Substitutions in a minibinder against bacterial corrinoid adenosyltransferase

The target was a bacterial corrinoid adenosyltransferase: MNIYTKTGDKGTTSLVGGARVSKDDPKVNAYGNVDELISHIALLRADAFGAPLHENLRRIQANLMLVAAHLAADDHGAKKLKPFDQAETEFLEKQIDLMVSELPEQTAFILPERPRVAAECHIARTICRRAERSCIALMTEPRIDISVKYLNRLSDYLFVYARYLAMINGVADDFWQQ

The starting binder was: NNAQEAYQYLMENYLEEAEEIIDKYEEYKAAVKAGDTEKAEELKQYLYDEYFSGIEGVSEEAAIRAASMFKIANR

Backbone model:
Amino acid sequence: MNIYTKTGDKGTTSLVGGARVSKDDPKVNAYGNVDELISHIALLRADAFGAPLHENLRRIQANLMLVAAHLAADDHGAKKLKPFDQAETEFLEKQIDLMVSELPEQTAFILPERPRVAAECHIARTICRRAERSCIALMTEPRIDISVKYLNRLSDYLFVYARYLAMINGVADDFWQQ
Amino acid sequence: NNAQEAYQYLMENYLEEAEEIIDKYEEYKAAVKAGDTEKAEELKQYLYDEYFSGIEGVSEEAAIRAASMFKIANR
């Protein structure tokens, strides 16, 4: 199959399941936002290499691929998709709690410099929040509700992970300067 | 940096002792939270002496940070 098929040149596209819709359909928009998020998680994963919990980012990408499929599915396609596992949202919650247990509670300026990788993580967080907002019009089915809960928790995870990345990089930089 | 290097050293050399290291680190955290500075210093010194003697240039503070990172990676 060619990389390009030309069927989208008229402003339409296929949902998961084969139904054709306008490219401005709310399902297509939600899918596009999650697809963008996946790409930013890939960038973060590349730049967080070697940091604790780096491997979680691959798991998050895989989960987001399934979320994207659910958001872009018509009724036919949805019946063929693996259901999104709520345990993945619970995994994020446990990882947030783990990181919080190691983050300082009251140190506003321990890490004066903002490392690039923490900024990338915050960018992914804001894109995740936009992706979640784009799903509101689709929250008419339990499978969508579960996917949106994952996006909501993921934005919390990325907030905490950005704090964690800043902490471990800032401390390391301070030691090198002495 | 010293903390990142120390963390990698634990990951390369002490994975089989991870529960022991993490448990001792948790005792350290509990001592700090309780304000028991004498116990906290004793536990920090123990962790440093037991697990970082094979690596140069790691301060006691970097060792504690490495133990924190090691906990996160292995819990």
């Amino acid at each position: 199959m060619n990389i390009y098929t030309k069927t989208g040149d008229k402003g339409t596209t296929s949902l998961v399941g084969g139904a054709r819709v306008s490219k401005d359909d709310p399902k297509v928009n939600a899918y596009g936002n999650v697809d963008e998020l996946i790409s930013h998680i890939a960038l973060l994963r590349a730049d967080a290499f070697g940091a604790p919990l780096h491997e979680n980012l691959r798991r998050i990408q895989a989960n987001l691929m399934l979320v994207a499929a659910h958001l872009a599915a018509d009724d036919h396609g949805a019946k063929k998709l693996k259901p999104f596992d709520q345990a993945e949202t619970e995994f994020l919650e446990k990882q947030i709690d783990l990181m919080v247990s190691e983050l300082p509670e009251q140190t506003a300026f321990i890490l004066p410099e903002r490392p690039r990788v923490a900024a990338e993580c915050h960018i992914a967080r804001t894109i995740c929040r936009r992706a979640e907002r784009s799903c509101i019009a689709l929250m008419t089915e339990p499978r969508i509700d579960i996917s949106v809960k994952y996006l909501n928790r993921l934005s919390d995870y990325l907030f905490v992970y950005a704090r964690y990345l800043a902490m471990i990089n800032g401390v390391a930089d301070d030691f090198w300067q002495q | 940096n010293n903390a990142q290097e120390a963390y990698q050293y634990l990951m390369e050399n002490y994975l089989e002792e991870a529960e022991e290291i993490i448990d001792k680190y948790e005792e350290y955290k509990a001592a700090v939270k309780a304000g028991d500075t004498e116990k906290a210093e004793e536990l920090k010194q123990y962790l440093y002496d037991e697990y970082f003697s094979g690596i140069e240039g790691v301060s006691e503070e970097a060792a504690i940070r490495a133990a924190s990172m090691f906990k996160i990676a292995n819990r």

None of these binders was made or tested; all structures and binding effects were predicted.

The first variant changed the binder's glutamate 61, which grazed target Phe175 from helix 4, to isoleucine. The predicted interaction was essentially unaffected, and the starting design remained the baseline. Ile61 made no lasting contact, suggesting that this position contributed little.

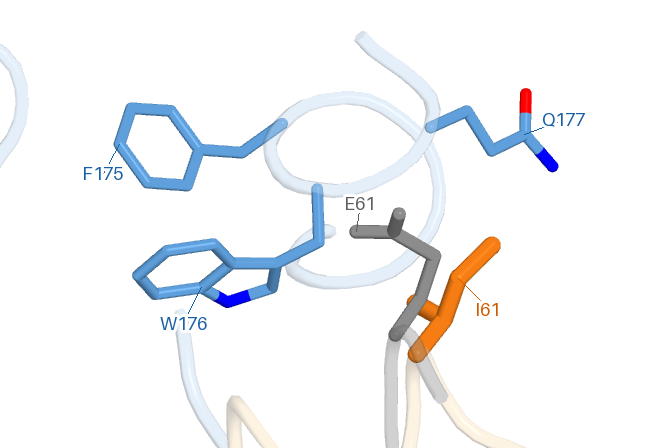
Glutamate 61 (gray) to isoleucine (orange), with target Phe175, Trp176 and Gln177 (blue). Only one of the repeated predictions is pictured each time, with dashes for its possible hydrogen bonds; the text counts only contacts that most of the models share.

The next variant combined tyrosine 25 to tryptophan, glutamate 61 to tyrosine and isoleucine 72 to leucine. Tyr25, in helix 2, had hydrogen-bonded to target Glu102, while Ile72, in helix 4, had nestled among target Pro52, Leu53, Leu98, Glu102 and Tyr164. With these substitutions, predicted affinity fell sharply. No reliable bound arrangement emerged, and the loss could not be assigned to any one change.

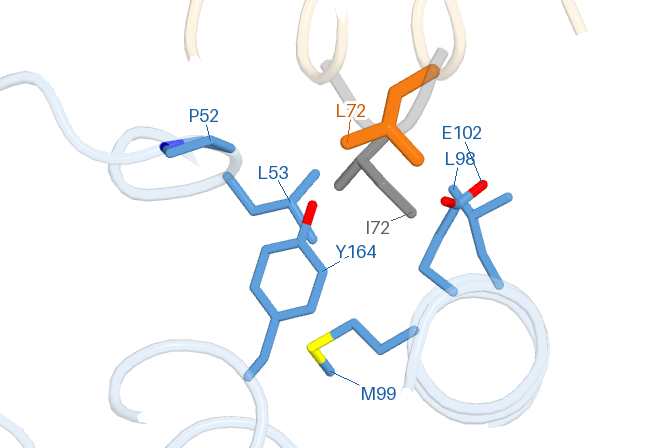
Isoleucine 72 to leucine, with target Leu53, Leu98 and Tyr164.

Arginine 65, lying against target Val171 and Phe175 from helix 4, was changed to asparagine. The prediction was that this strengthened binding, and the variant became the baseline. Asn65 met target Trp176; a shorter, neutral side chain may have suited this nonpolar patch better.

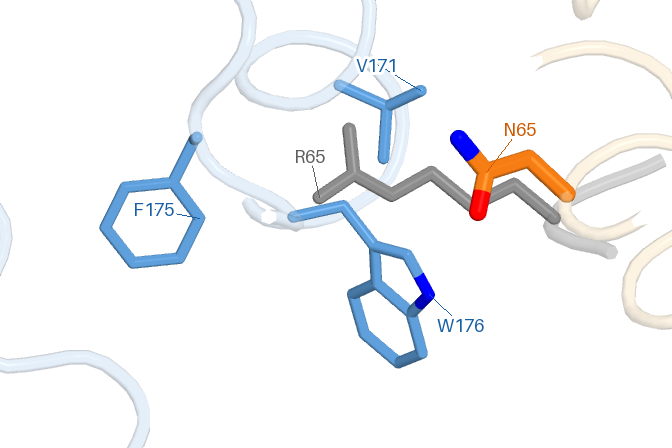
Arginine 65 to asparagine, with target Val171, Phe175 and Trp176.

In helix 1, tyrosine 7 to isoleucine was paired with glutamine 8 to alanine. Tyr7 had rested on target Pro52, and Gln8 had hydrogen-bonded to the backbone of target Gly50. The modelled interaction suffered badly. The binder's placement became uncertain, possibly through loss of the ring, the hydrogen bond or both.

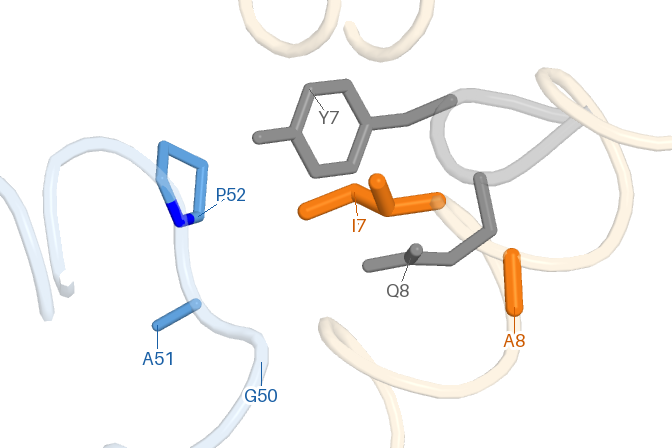
Tyrosine 7 to isoleucine and glutamine 8 to alanine, with target Gly50 and Pro52.

Alanine 3 to serine, valine 32 to alanine and lysine 71 to proline came together. Ala3 had brushed target Val171, Val32 had no regular contact, and Lys71 had a hydrogen bond to target Ser101 and a salt bridge to Glu102. Computed affinity dropped steeply, and no dependable complex was found. Proline removed the charge and could have distorted helix 4, although its effect was not isolated.

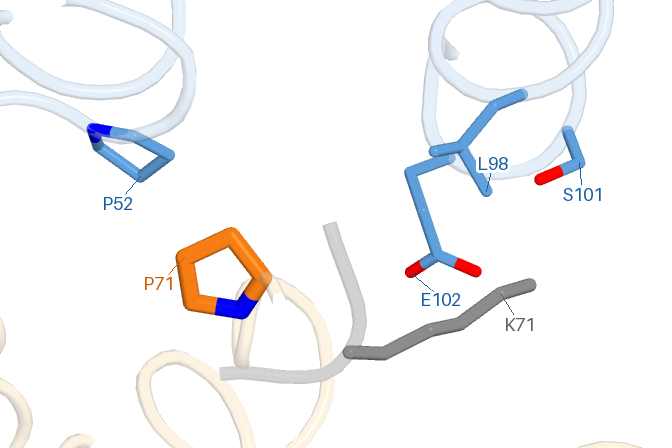
Lysine 71 to proline, overlaid on the baseline pose, with target Ser101 and Glu102.

Lysine 71 to arginine altered that same partner of target Ser101 and Glu102. This was expected to weaken binding. Arg71 kept the hydrogen bond and salt bridge but no longer packed against Glu102, and binder Glu26 ceased to lie near that residue. Fit apparently mattered here as well as charge.

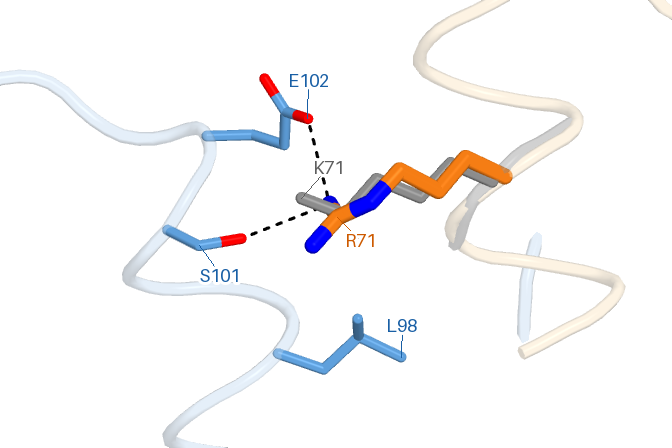
Lysine 71 to arginine, with target Leu98, Ser101 and Glu102.

Tyrosine 7 to tryptophan replaced the ring resting on target Pro52. The predicted interaction suffered greatly, leaving the binder without a well-defined position. Since tryptophan is also aromatic, the site may have depended on tyrosine's particular shape or its hydroxyl.

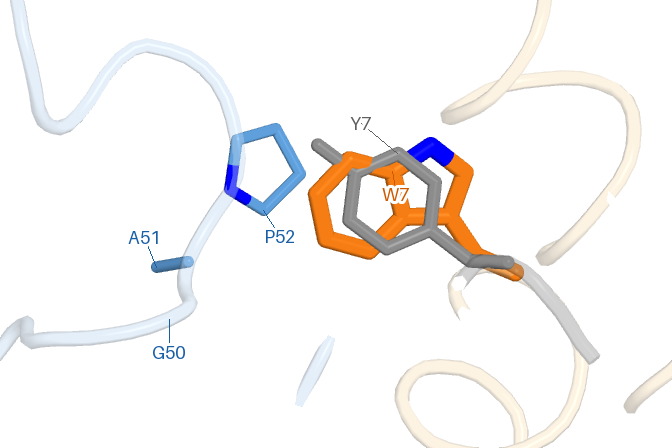
Tyrosine 7 to tryptophan, with target Gly50, Ala51 and Pro52.

Helix 4 then received asparagine 65 to serine, methionine 69 to histidine and isoleucine 72 to valine. On the target, Asn65 had touched Trp176, Met69 had covered Pro52 and Ile168, and Ile72 had occupied the patch around Leu53. Modelled affinity fell a long way. Ser65 only skimmed target Val171, His69 kept methionine's partners and hydrogen-bonded to target Tyr164, and Val72 lost target Pro52 and Leu98. The added bond perhaps could not offset the thinner packing.

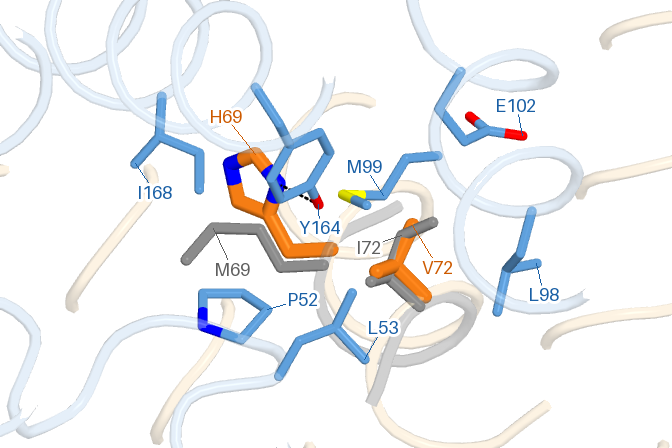
Isoleucine 72 to valine and methionine 69 to histidine, with target Pro52, Tyr164 and Ile168.

Alanine 3, just reaching target Val171 from helix 1, was changed to phenylalanine. The prediction was much weaker binding. The complex could not be modelled with confidence; there may have been too little room for a bulky ring.

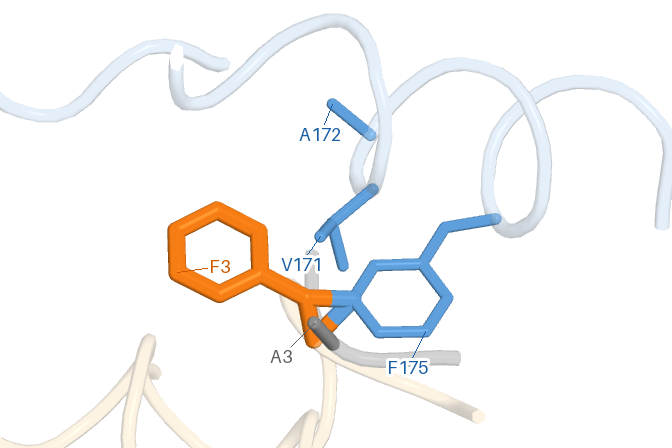
Alanine 3 to phenylalanine, with target Val171, Ala172 and Phe175.

Another variant joined glutamine 4 to asparagine, isoleucine 72 to alanine and arginine 75 to lysine. Gln4 had lightly touched target Ile168 and Asn169, while Ile72 and the terminal Arg75 had shared target Leu98. The computed interaction suffered severely, with no trustworthy binding geometry. Losing isoleucine's nonpolar bulk was a plausible cause, inseparable here from the other substitutions.

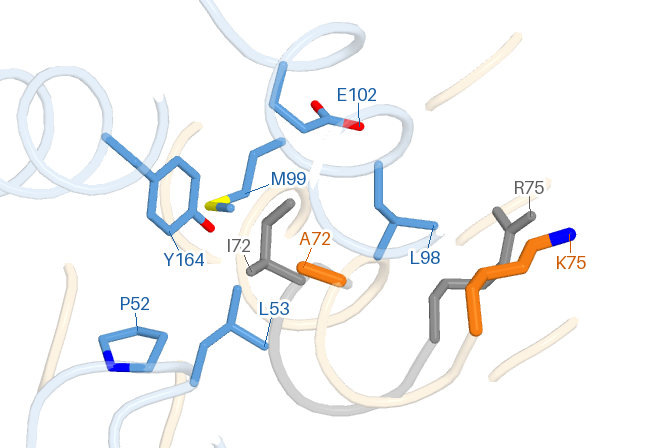
Isoleucine 72 to alanine and arginine 75 to lysine, with target Leu53, Leu98 and Tyr164.

Lysine 71 to glutamate reversed the charge of the side chain bridging to target Glu102. Predicted affinity plunged, and the binder could not be placed reliably. An attraction had probably become a repulsion between carboxylates.

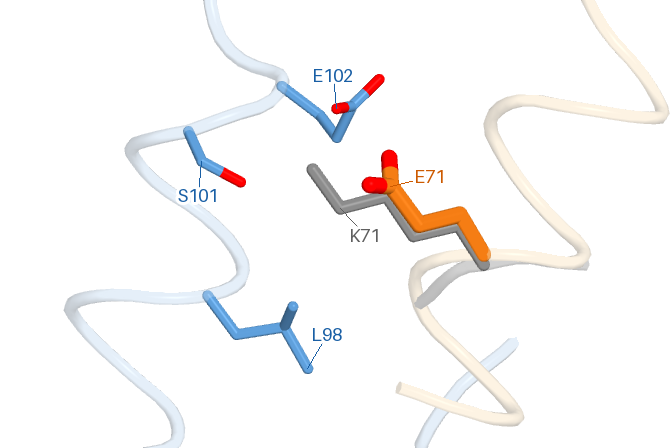
Lysine 71 to glutamate, overlaid on the baseline pose, with target Ser101 and Glu102.

Tyrosine 7 to lysine and methionine 69 to alanine replaced two residues lying against target Pro52, the methionine also reaching Ile168. Binding was expected to be far weaker. No clear docking arrangement remained, perhaps because neither replacement offered the same broad nonpolar surface.

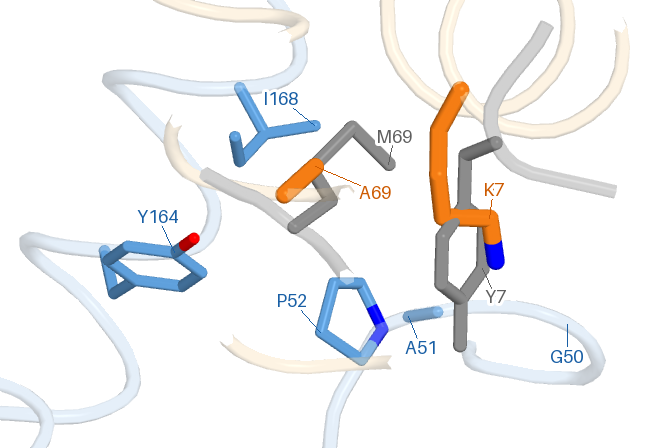
Methionine 69 to alanine and tyrosine 7 to lysine, with target Pro52 and Ile168.

At the binder's amino end, asparagine 1 to leucine accompanied glutamine 4 to methionine. Asn1 had grazed target Ala172 and Asp173, and Gln4 target Ile168 and Asn169. The predicted interaction benefited, and both substitutions entered the baseline. Leu1 found no consistent partner, but Met4 lay against target Phe175 and Trp176, and binder Ala3 settled onto target Val171. Methionine's flexible, nonpolar chain plausibly suited those rings, though the pair was not separated here.

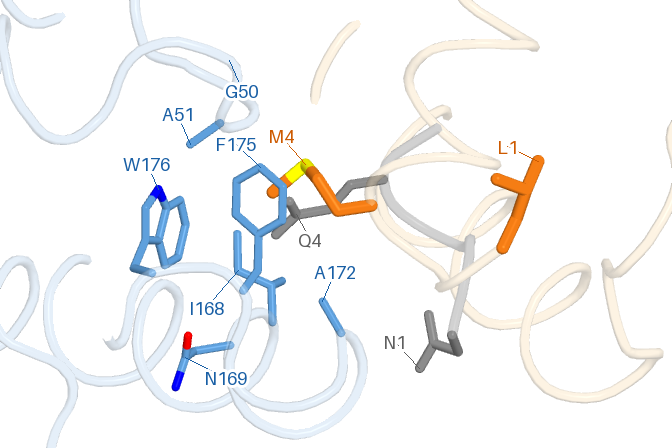
Glutamine 4 to methionine and asparagine 1 to leucine, with target Ala172, Phe175 and Trp176.

Next came methionine 11 to glutamine, alanine 67 to leucine and isoleucine 72 to valine. Of these, only Ile72 had steadily touched the target, around Leu53 and Leu98. Modelled affinity climbed, and all three were carried forward. Val72 kept isoleucine's partners except target Pro52, while Gln11 and Leu67 made no sustained contact. Binder Met4 gained target Gly50, and binder Lys71 gained target Leu98. The binder may have seated itself better, and valine's earlier showing probably depended on the residues accompanying it.

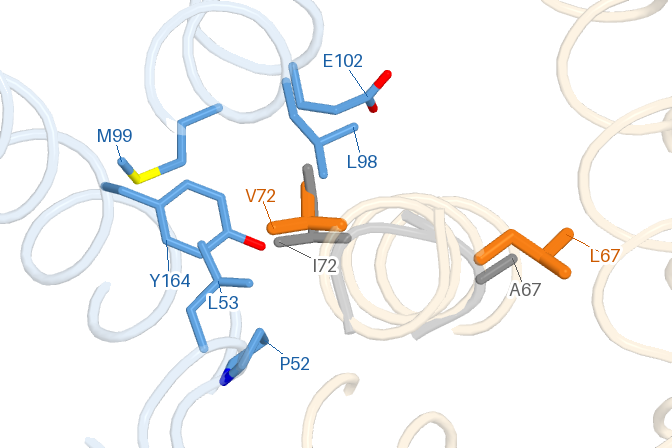
Isoleucine 72 to valine and alanine 67 to leucine, with target Leu53, Leu98 and Tyr164.

Methionine 4, now against target Gly50 and Phe175, was returned to glutamine. The prediction was that this weakened binding. Gln4 hydrogen-bonded to target Asn169 and the Ile168 backbone, and binder Gln8 to the target's Gly50 backbone. However, binder Asn2 lost its hydrogen bond to target Ala172, and Ala3 its packing against target Val171. Nonpolar contact seemed worth more here than the new hydrogen bonds.

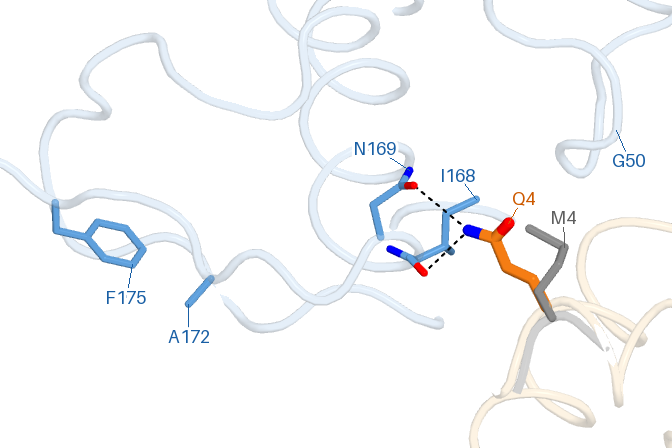
Methionine 4 to glutamine, with target Gly50, Ile168, Asn169 and Phe175.

Glutamate 26 to tyrosine replaced a negative charge in helix 2 that sat near target Glu102. The computed interaction suffered. Tyr26 had no stable contact, and although binder Ala73 gained target Pro52, binder Met4 and Lys29 stopped packing against target Gly50 and Glu102, respectively. Those losses may have outweighed any relief from repulsion.

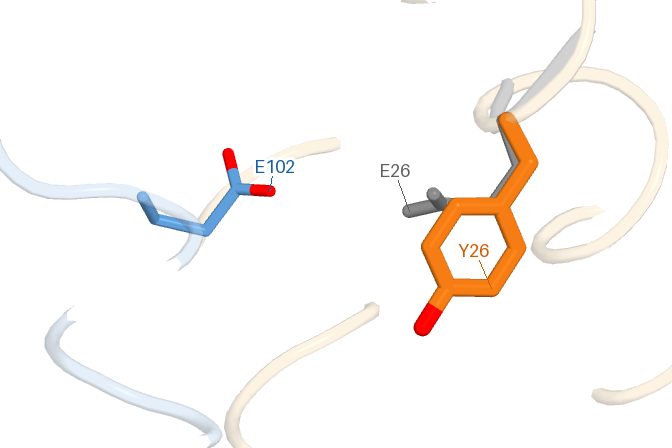
Glutamate 26 to tyrosine, with target Glu102.

Leucine 1 to asparagine, methionine 4 to glutamine and glutamate 60 to alanine were combined. Only Met4 had held persistent contacts, with target Gly50 and Phe175. Predicted affinity declined. Asn1 and Gln4 merely brushed the target, and binder Asn2 and Ala3 lost their hold on target Ala172 and Val171, although binder Val72 and Ala73 gained target Pro52. This again suggested that methionine helped seat helix 1.

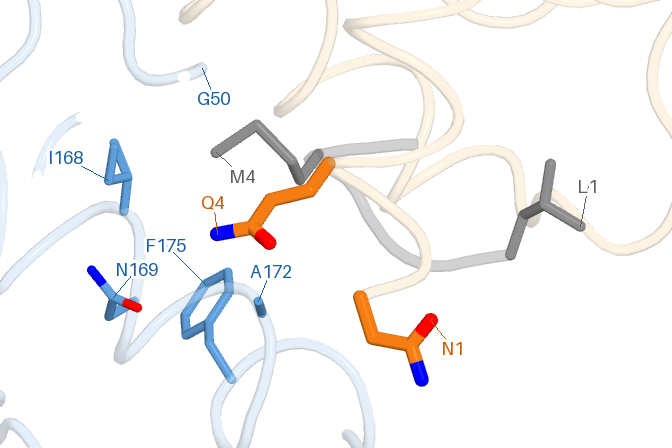
Methionine 4 to glutamine and leucine 1 to asparagine, with target Gly50, Ala172 and Phe175.

The best design, predicted to bind far better than the starting one, carried Leu1, Met4, Gln11, Asn65, Leu67 and Val72: LNAMEAYQYLQENYLEEAEEIIDKYEEYKAAVKAGDTEKAEELKQYLYDEYFSGIEGVSEEAAINALSMFKVANR

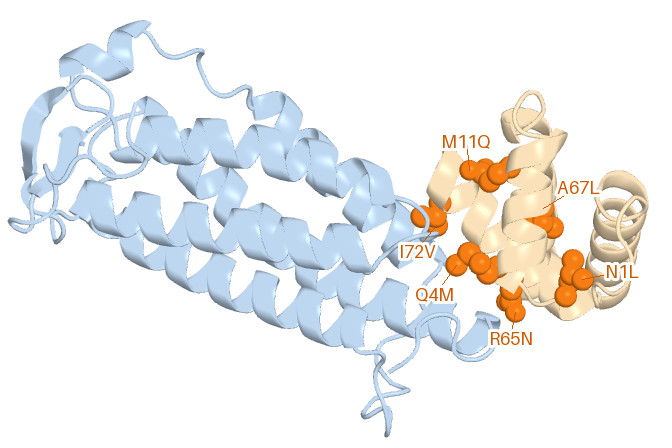
The final complex, with the target pale blue, the binder pale orange and the substituted side chains as orange spheres.

The predictions favored a binder that surrounded target Glu102 with hydrogen bonds from Tyr25 and Ser68 and salt bridges from Lys29 and Lys71, both lysines also bonding to target Ser101. Alongside, they favored nonpolar coverage: Val72 on target Leu53, Leu98 and Tyr164, Met69 on target Pro52 and Ile168, and the Tyr7 ring on Pro52. Position 4 was best served by methionine against target Gly50 and Phe175, with Asn2 bonding to the target's Ala172 backbone, and a small Ala3 and neutral Asn65 against target Val171. They disfavored phenylalanine at 3, glutamine at 4, tryptophan at 7, tyrosine at 26, and arginine or glutamate at 71. The evidence against proline at 71, leucine or alanine at 72, and replacing Tyr25 or Met69 came only from combined substitutions.